A tyrosine juts from a helix on this target, a bacterial cyclic nucleotide-binding domain-containing protein, with a methionine and a phenylalanine nearby. A 90-residue minibinder lays its third and fourth helices across this greasy patch.

The target: MFFDNLERSELEKIERVGVLKSFKAGECIINEGDSGRSFSIILAGEVEVSKKMPGGHHKVLVDLKEFDVVGELGFFGVKSRSATVTAKTDCEILEFDNIKFEDFVAVRPVVGMKIYKNMAKVLAERLASNDATLMNTIVWALGQPNNLAIDHDINIRLTPEESSSG

The starting binder: DDLKKQIKKLKKKVIELLEESSNPPEEIRKLLKRLKKADEGDPEEIIKIALKFIMVIADSDSDPKKNLKIIKYLVKLLAFLMSPNYGFSY

Backbone model:
Amino acid sequence: MFFDNLERSELEKIERVGVLKSFKAGECIINEGDSGRSFSIILAGEVEVSKKMPGGHHKVLVDLKEFDVVGELGFFGVKSRSATVTAKTDCEILEFDNIKFEDFVAVRPVVGMKIYKNMAKVLAERLASNDATLMNTIVWALGQPNNLAIDHDINIRLTPEESSSG
Amino acid sequence: DDLKKQIKKLKKKVIELLEESSNPPEEIRKLLKRLKKADEGDPEEIIKIALKFIMVIADSDSDPKKNLKIIKYLVKLLAFLMSPNYGFSY
């Protein structure tokens, strides 16, 4: 998913921009409140995203797995990490520093566009899996047969007679 | 800043960047009209439009440095619109 449509040479270059990191089950990958500006791709294992609630309890928001993205809000300039990411299993991640990633894509804009497109797809599919009401919107936007029409009621027709047989 | 305010600023920035094109394709003009009308209280509509912009622009062969900038802001907008899945307070 995240590495889709990259040529092998492009993939090898972007992998060298990132830093491979390993975490044991239970280790914290991102701490809520920290000022980090990196994003990471999960290469192996599963992670848990949680947020500290009033009263000091943590609420689990979502579990993420191989090829999911974490830290994207901090990468895009949110001042502090908005949630804690914890390894549920032994994990490997590829971490991209904001400055190094931006420098890499600045001289490779076509590759940068592919990577940002892939990031958008990862985020969209995460949302679709957590909210079935958005499923058709996400599938439509990612290149399914139906067109740009916003009003699904207007553009969803199979035959005229299906509506009359009620 | 609250999330709605940041989304509004990002939407304005994306519109500015898209309008810098002197002769945008018809598809871009149609999507731009829809984006300008979309209310920040309807994040599904803005998500739909932003995803479509990303797909169109990523497949474009013209002006890759400008398109990279536009796509970056579009993905940022998506990330902010989708952040309620992480339980952000408003």

That tyrosine is the target's Y116. Every structure and binding outcome here comes from computation, and none has been measured. Each mutant is made from the best design so far and compared with it, and its mutations carry forward only if it does better. Mutations are always in the binder, and the residues they touch are the target's.

Can you tell whether K72G affects binding? This helix 4 lysine forms a salt bridge with the target's E102 and rests on Y116. It seems to: predicted binding weakens sharply. Glycine only grazes the target's F76 and Y116, the binder shifts, and its K52 and M82 lose contacts with target W140 and A124. This design may need the lysine to hold its position.

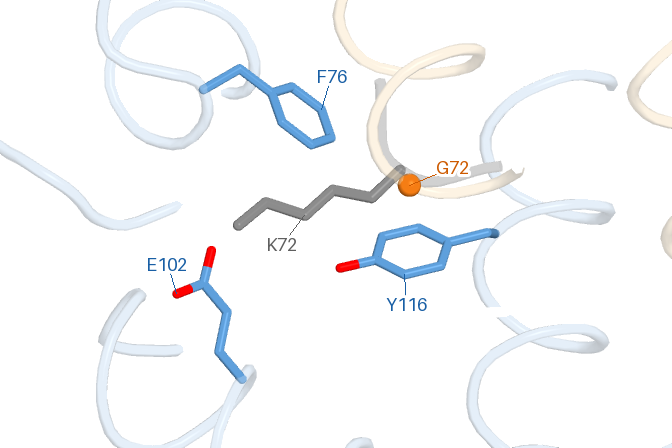
K72G near target F76, E102 and Y116, with the old side chain gray, the new one orange and target residues blue. In every panel, a dashed line is a polar contact in that particular model; the text goes by what most predictions agree on, which may be fewer bonds.

Do I47M, I54W and K76F make the binder stickier? In helix 3, I47 brushes the target's L127 and I138, while I54 sits against K117 and A120. In helix 4, K76 leans on target F76 and hydrogen-bonds to its backbone. No, it is predicted to be far less sticky, and no reliable bound arrangement emerges. Tryptophan may be too bulky, and phenylalanine cannot make the lysine's hydrogen bond, but the blame can't be assigned.

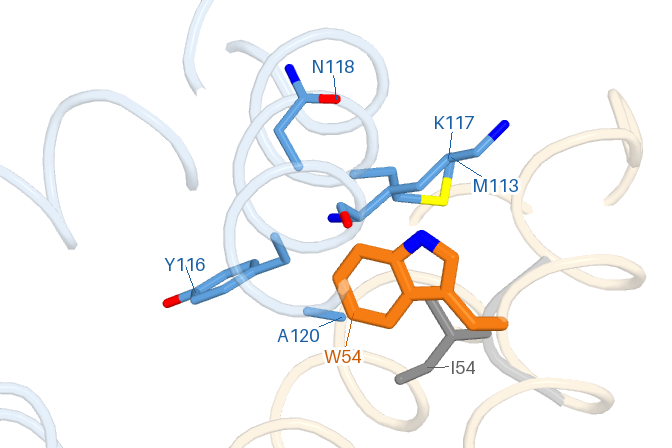
I54W laid onto the earlier design's pose, near target M113, Y116, K117 and A120.

If L68Y, Y86M and F88S were made, would you expect a stronger or weaker binder? In helix 4, L68 nestles among the target's V105, P109, G112, M113 and Y116, and Y86 touches L61. F88, in the tail, has no steady partner. Weaker, by prediction. The new tyrosine hydrogen-bonds to target E102 and reaches A106 but leaves M113. The methionine meets target L73 and R126, and the serine skims K51. The binder shifts, and its N67, K76 and F80 each lose an interaction, which may outweigh the gains.

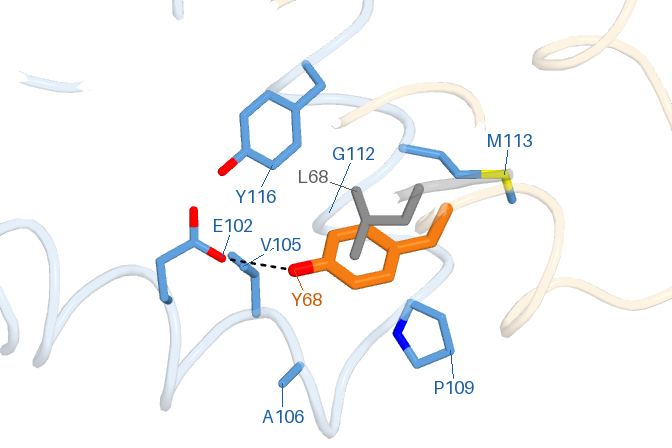
L68Y among target E102, V105, P109, M113 and Y116.

Could K52R, A79V and F88V boost binding? K52, in helix 3, lies on the target's W140, A79 in helix 4 touches F76, and F88 lacks a lasting contact. Yes, predicted binding improves, and all three carry forward. Arginine keeps target W140 and adds A141. The valine at 79 reaches target E72 and L73 as well as F76, plausibly filling space that alanine left empty. The valine at 88 settles against target R126, L127 and N130, its backbone hydrogen-bonding to R126. Binder I47, L51 and F80 also gain contacts, while M82 loses one. Closer packing probably helps, though no single mutation can take the credit.

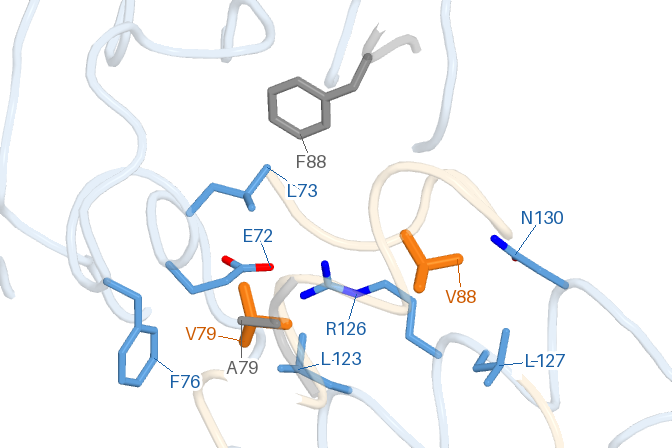
F88V and A79V near target E72, L73, F76, R126, L127 and N130, with the old binder laid onto the new pose.

Can you tell whether L68Y, I71V and V79I affect binding? Along helix 4, L68 occupies its hollow by the target's P109, I71 touches M113 and Y116, and V79 meets E72, L73 and F76. They don't appear to, in the prediction. Tyrosine keeps the leucine's partners and hydrogen-bonds to target E102, valine loses Y116, and isoleucine adds L123. Gains and losses may cancel. The tyrosine can evidently fit, so it need not have caused the earlier setback.

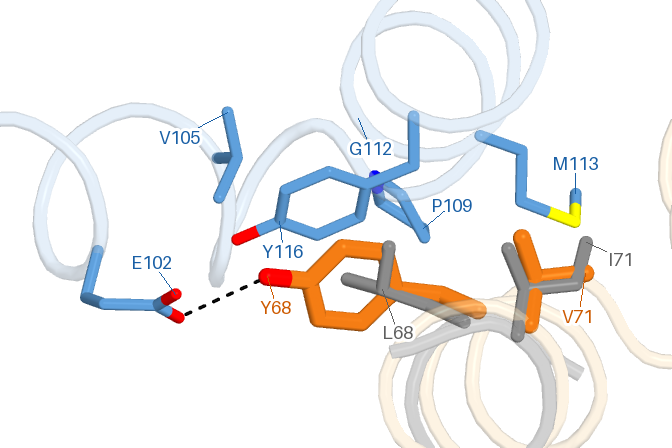
L68Y and I71V beside target E102, P109, M113 and Y116.

Does S89T make the binder stickier? This tail serine rests against the target's E72 and L73. No, it is modelled as about equally sticky. Threonine keeps target E72 and trades L73 for L123, apparently an even exchange.

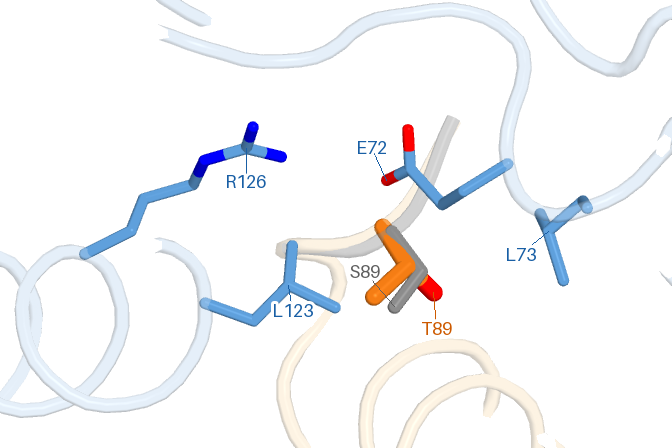
S89T near target E72, L73, L123 and R126.

If P84E were made, would you expect a stronger or weaker binder? The proline sits late in helix 4, with no steady target contact. Stronger, the prediction says, and P84E carries forward. The contacts don't explain it: glutamate finds no partner either, and binder V88 even stops packing against target R126. Proline lacks the backbone NH that helices use for hydrogen bonding, so replacing it may steady the stretch leading into the tail.

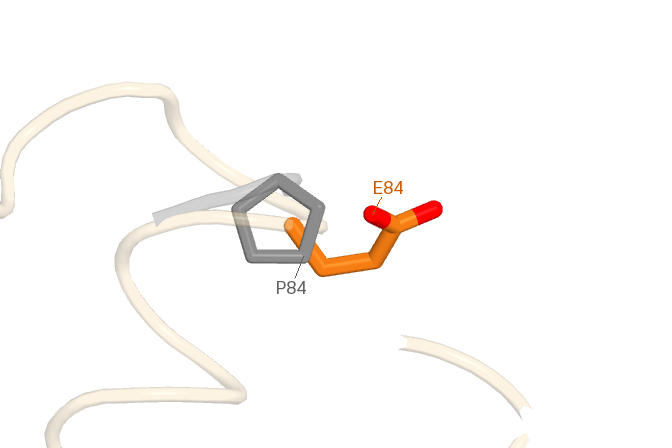
P84E, with no target residue close enough to draw.

Could L68V boost binding? The leucine touches the target's V105, P109, G112, M113 and Y116. No, predicted binding stays level. Valine reaches the same residues, and binder P64 picks up target V110. The hollow seems to accept hydrophobic side chains of several sizes.

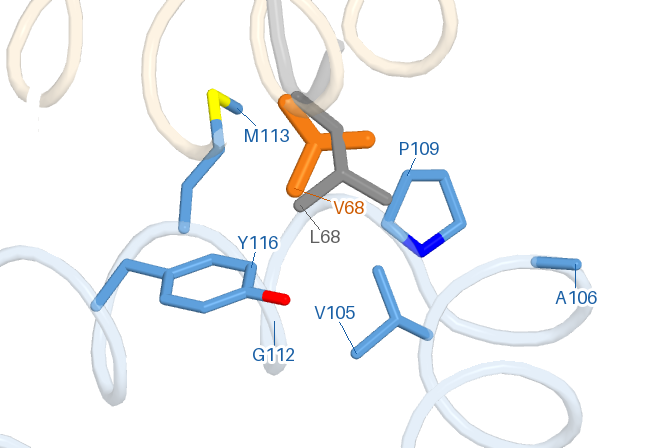
L68V among target V105, P109, G112, M113 and Y116.

Can you tell whether Q6M, E40D and I71M affect binding? Q6 in helix 1 and E40 in a loop make no steady target contact, while I71 lies on the target's M113 and Y116. They don't appear to change predicted binding. The first two positions stay out of contact, and the methionine at 71 extends to target K117. Binder V75 gains target M119 as binder L51 loses A120, suggesting that packing is merely redistributed.

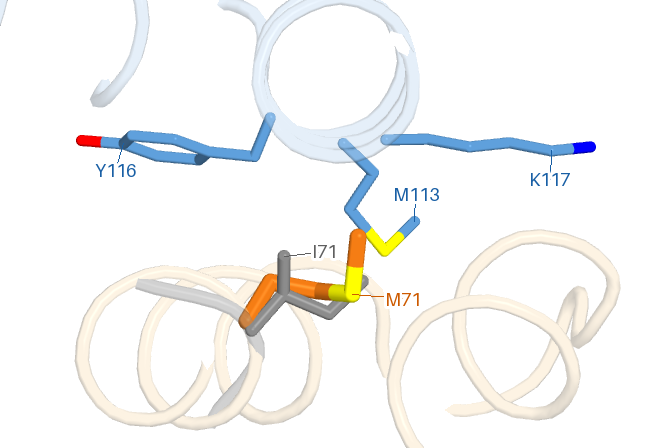
I71M beside target M113, Y116 and K117.

Does I71M alone make the binder stickier? Again the isoleucine starts against the target's M113 and Y116. No, expect it to be about equally sticky. The same rearrangement appears, and this time binder I54 loses target K117 as the methionine reaches it. The two may be competing for one surface.

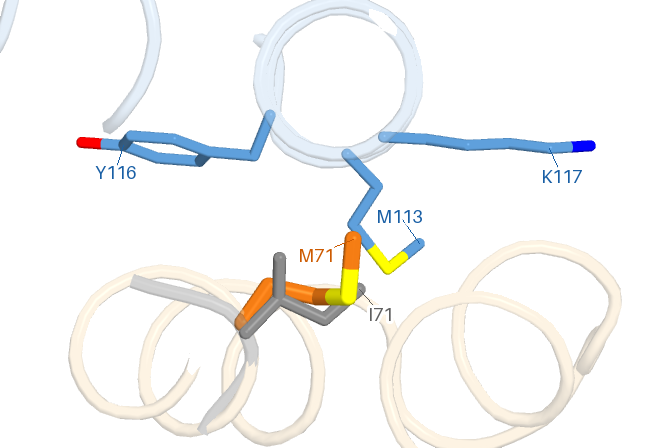
I71M as a single mutation, near target M113, Y116 and K117.

If I54V were made, would you expect a stronger or weaker binder? This helix 3 isoleucine touches the target's K117 and A120. Neither: predicted binding is comparable. Valine holds only K117, and binder L78 also loses target A120, while binder V75 gains M119. The interface seems able to settle around a smaller side chain.

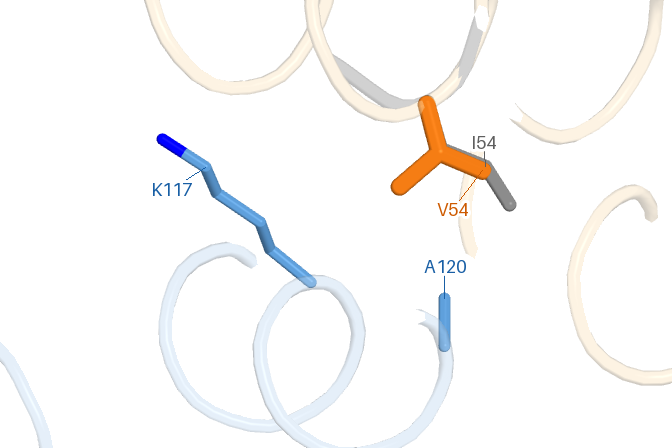
I54V beside target K117 and A120.

Could E44K boost binding? Early in helix 3, the glutamate lies against the target's L134 and T137 and hydrogen-bonds to the latter. No, computed binding stays level. Lysine keeps only L134, so neither the hydrogen bond nor the negative charge looks essential.

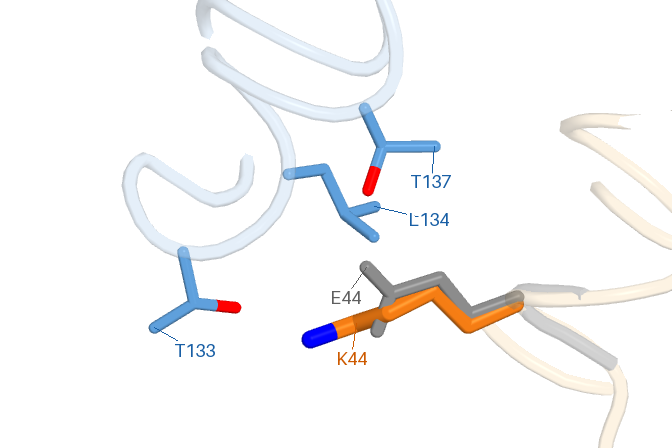
E44K near target T133, L134 and T137.

Can you tell whether D2E affects binding? The aspartate, at the binder's N terminus, has no steady target partner. It doesn't appear to, as modelled. Glutamate keeps the charge and likewise makes no contact.

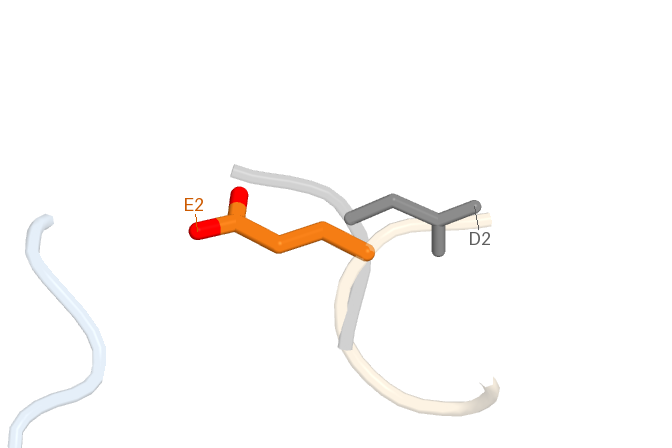
D2E, with no target residue within drawing range.

Do D1S, E44K and K72G make the binder stickier? D1 has no steady contact, E44 hydrogen-bonds to the target's T137 beside L134, and K72 pairs with E102 while resting on Y116. No, the prediction is about equally sticky. Serine finds no partner, and the new lysine touches both L134 and T137 without the hydrogen bond. Glycine again gives up the salt bridge, a change that came with a large penalty in the starting binder. Perhaps the mutations adopted since then hold the binder well enough without it, though the two accompanying changes leave that uncertain.

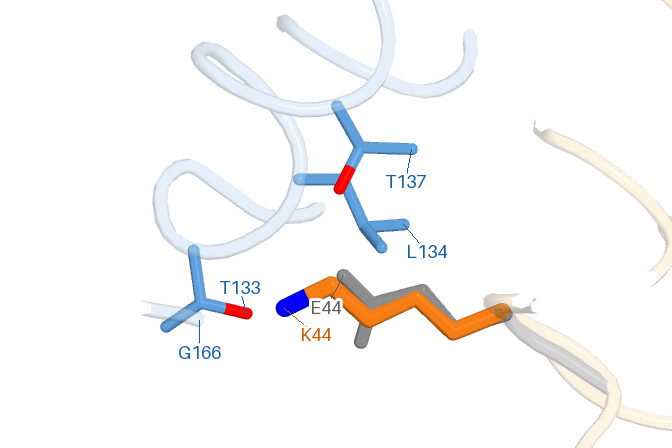
E44K in the triple mutant, near target T133, L134 and T137.

If P25S were made, would you expect a stronger or weaker binder? This loop proline makes no steady target contact. Neither: the two are predicted to be comparable. Serine makes none either, and a loop probably has less to gain than a helix from losing a proline.

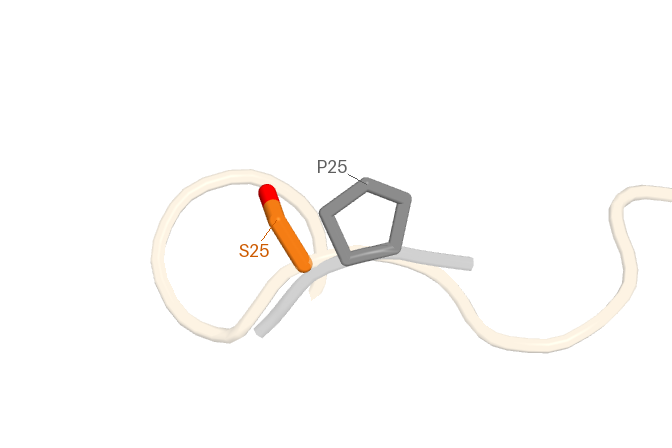
P25S, with no target residue near enough to show.

Could S89A boost binding? The tail serine touches the target's E72 and L73. No, binding is expected to stay level. Alanine keeps both contacts, suggesting that the hydroxyl contributes little.

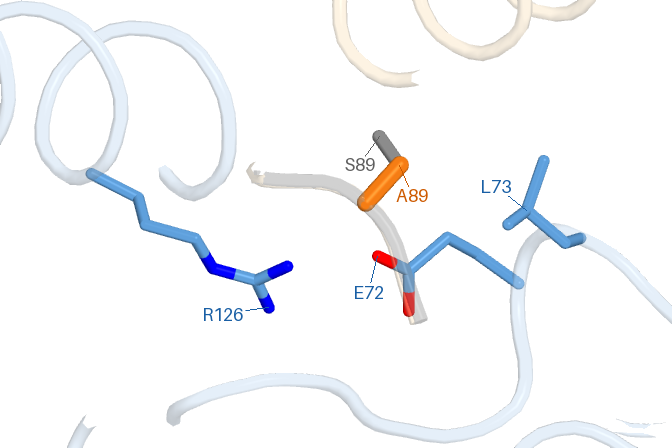
S89A near target E72, L73 and R126.

Can you tell whether L74A affects binding? The leucine belongs to helix 4 but has no lasting target contact. It doesn't appear to alter predicted binding. Alanine makes no contact either and suits a helix, so the binding face is probably undisturbed.

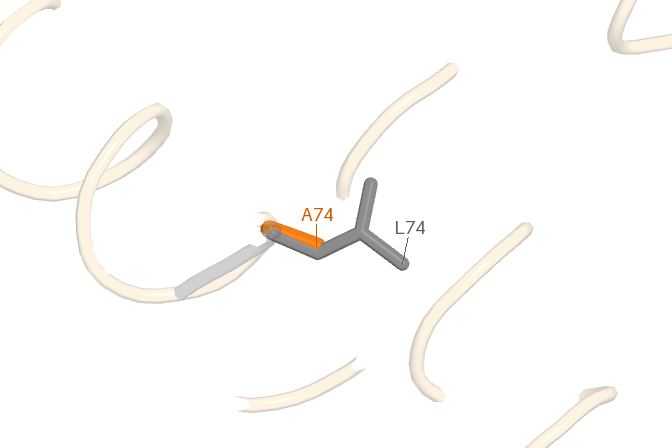
L74A, with no target residue close enough to appear.

Does I54S make the binder stickier? The isoleucine lies against the target's K117 and A120. No, it is computed to be about equally sticky. Serine barely reaches A120, and binder L78 loses that contact, but binder I71 and V75 pick up target K117 and M119. As with valine, neighbors seem to take up the slack.

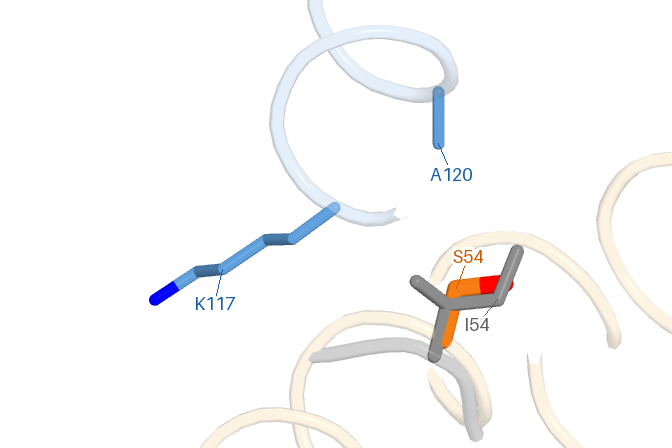
I54S beside target K117 and A120.

The best design overall carries K52R, A79V, P84E and F88V. It is predicted to bind better than the starting binder, with a confidently modelled interface.

Its sequence: DDLKKQIKKLKKKVIELLEESSNPPEEIRKLLKRLKKADEGDPEEIIKIALRFIMVIADSDSDPKKNLKIIKYLVKLLVFLMSENYGVSY

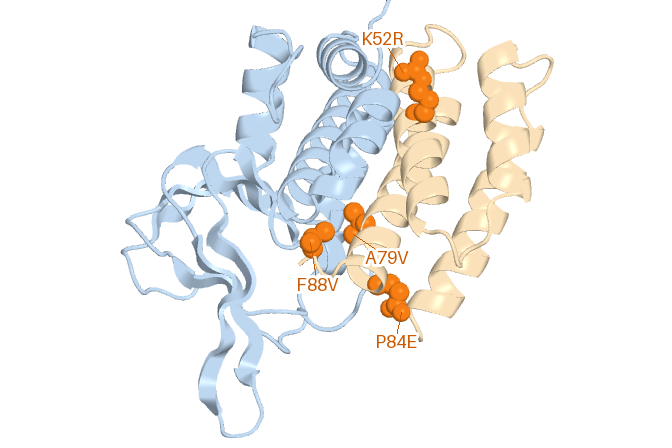
The final complex, with the target pale blue, the binder pale orange and side chains that differ from the start as orange spheres.

So what does this target want? The predictions favor a broad hydrophobic face. Binder positions 68, 71 and 75 cover the target's M113 and Y116, and the first two tolerate several greasy side chains. Binder V79 and F80 cover target L73 and F76, while L51, M55 and M82 line the target helix from K117 to L127. Long, charged side chains supply the polar links: binder D59 to target K117, K72 to target E102, and K76 to the backbone of target F76.

The favored design also has arginine at 52 over target W140 and valines at 79 and 88, a set tested only together, plus glutamate in place of proline at 84. Its tail is closely engaged. Binder Y90, never mutated, tucks against target V49, L61, V62, L64 and R126 and makes backbone hydrogen bonds with G71, E72 and L73.

Binder positions 44 and 89 look forgiving, and 54 can shrink. The predictions argue against combining bulky aromatics at 54 and 76, against changing 68, 86 and 88 together to tyrosine, methionine and serine, and against removing K72 unless the rest of the interface can hold the binder in place.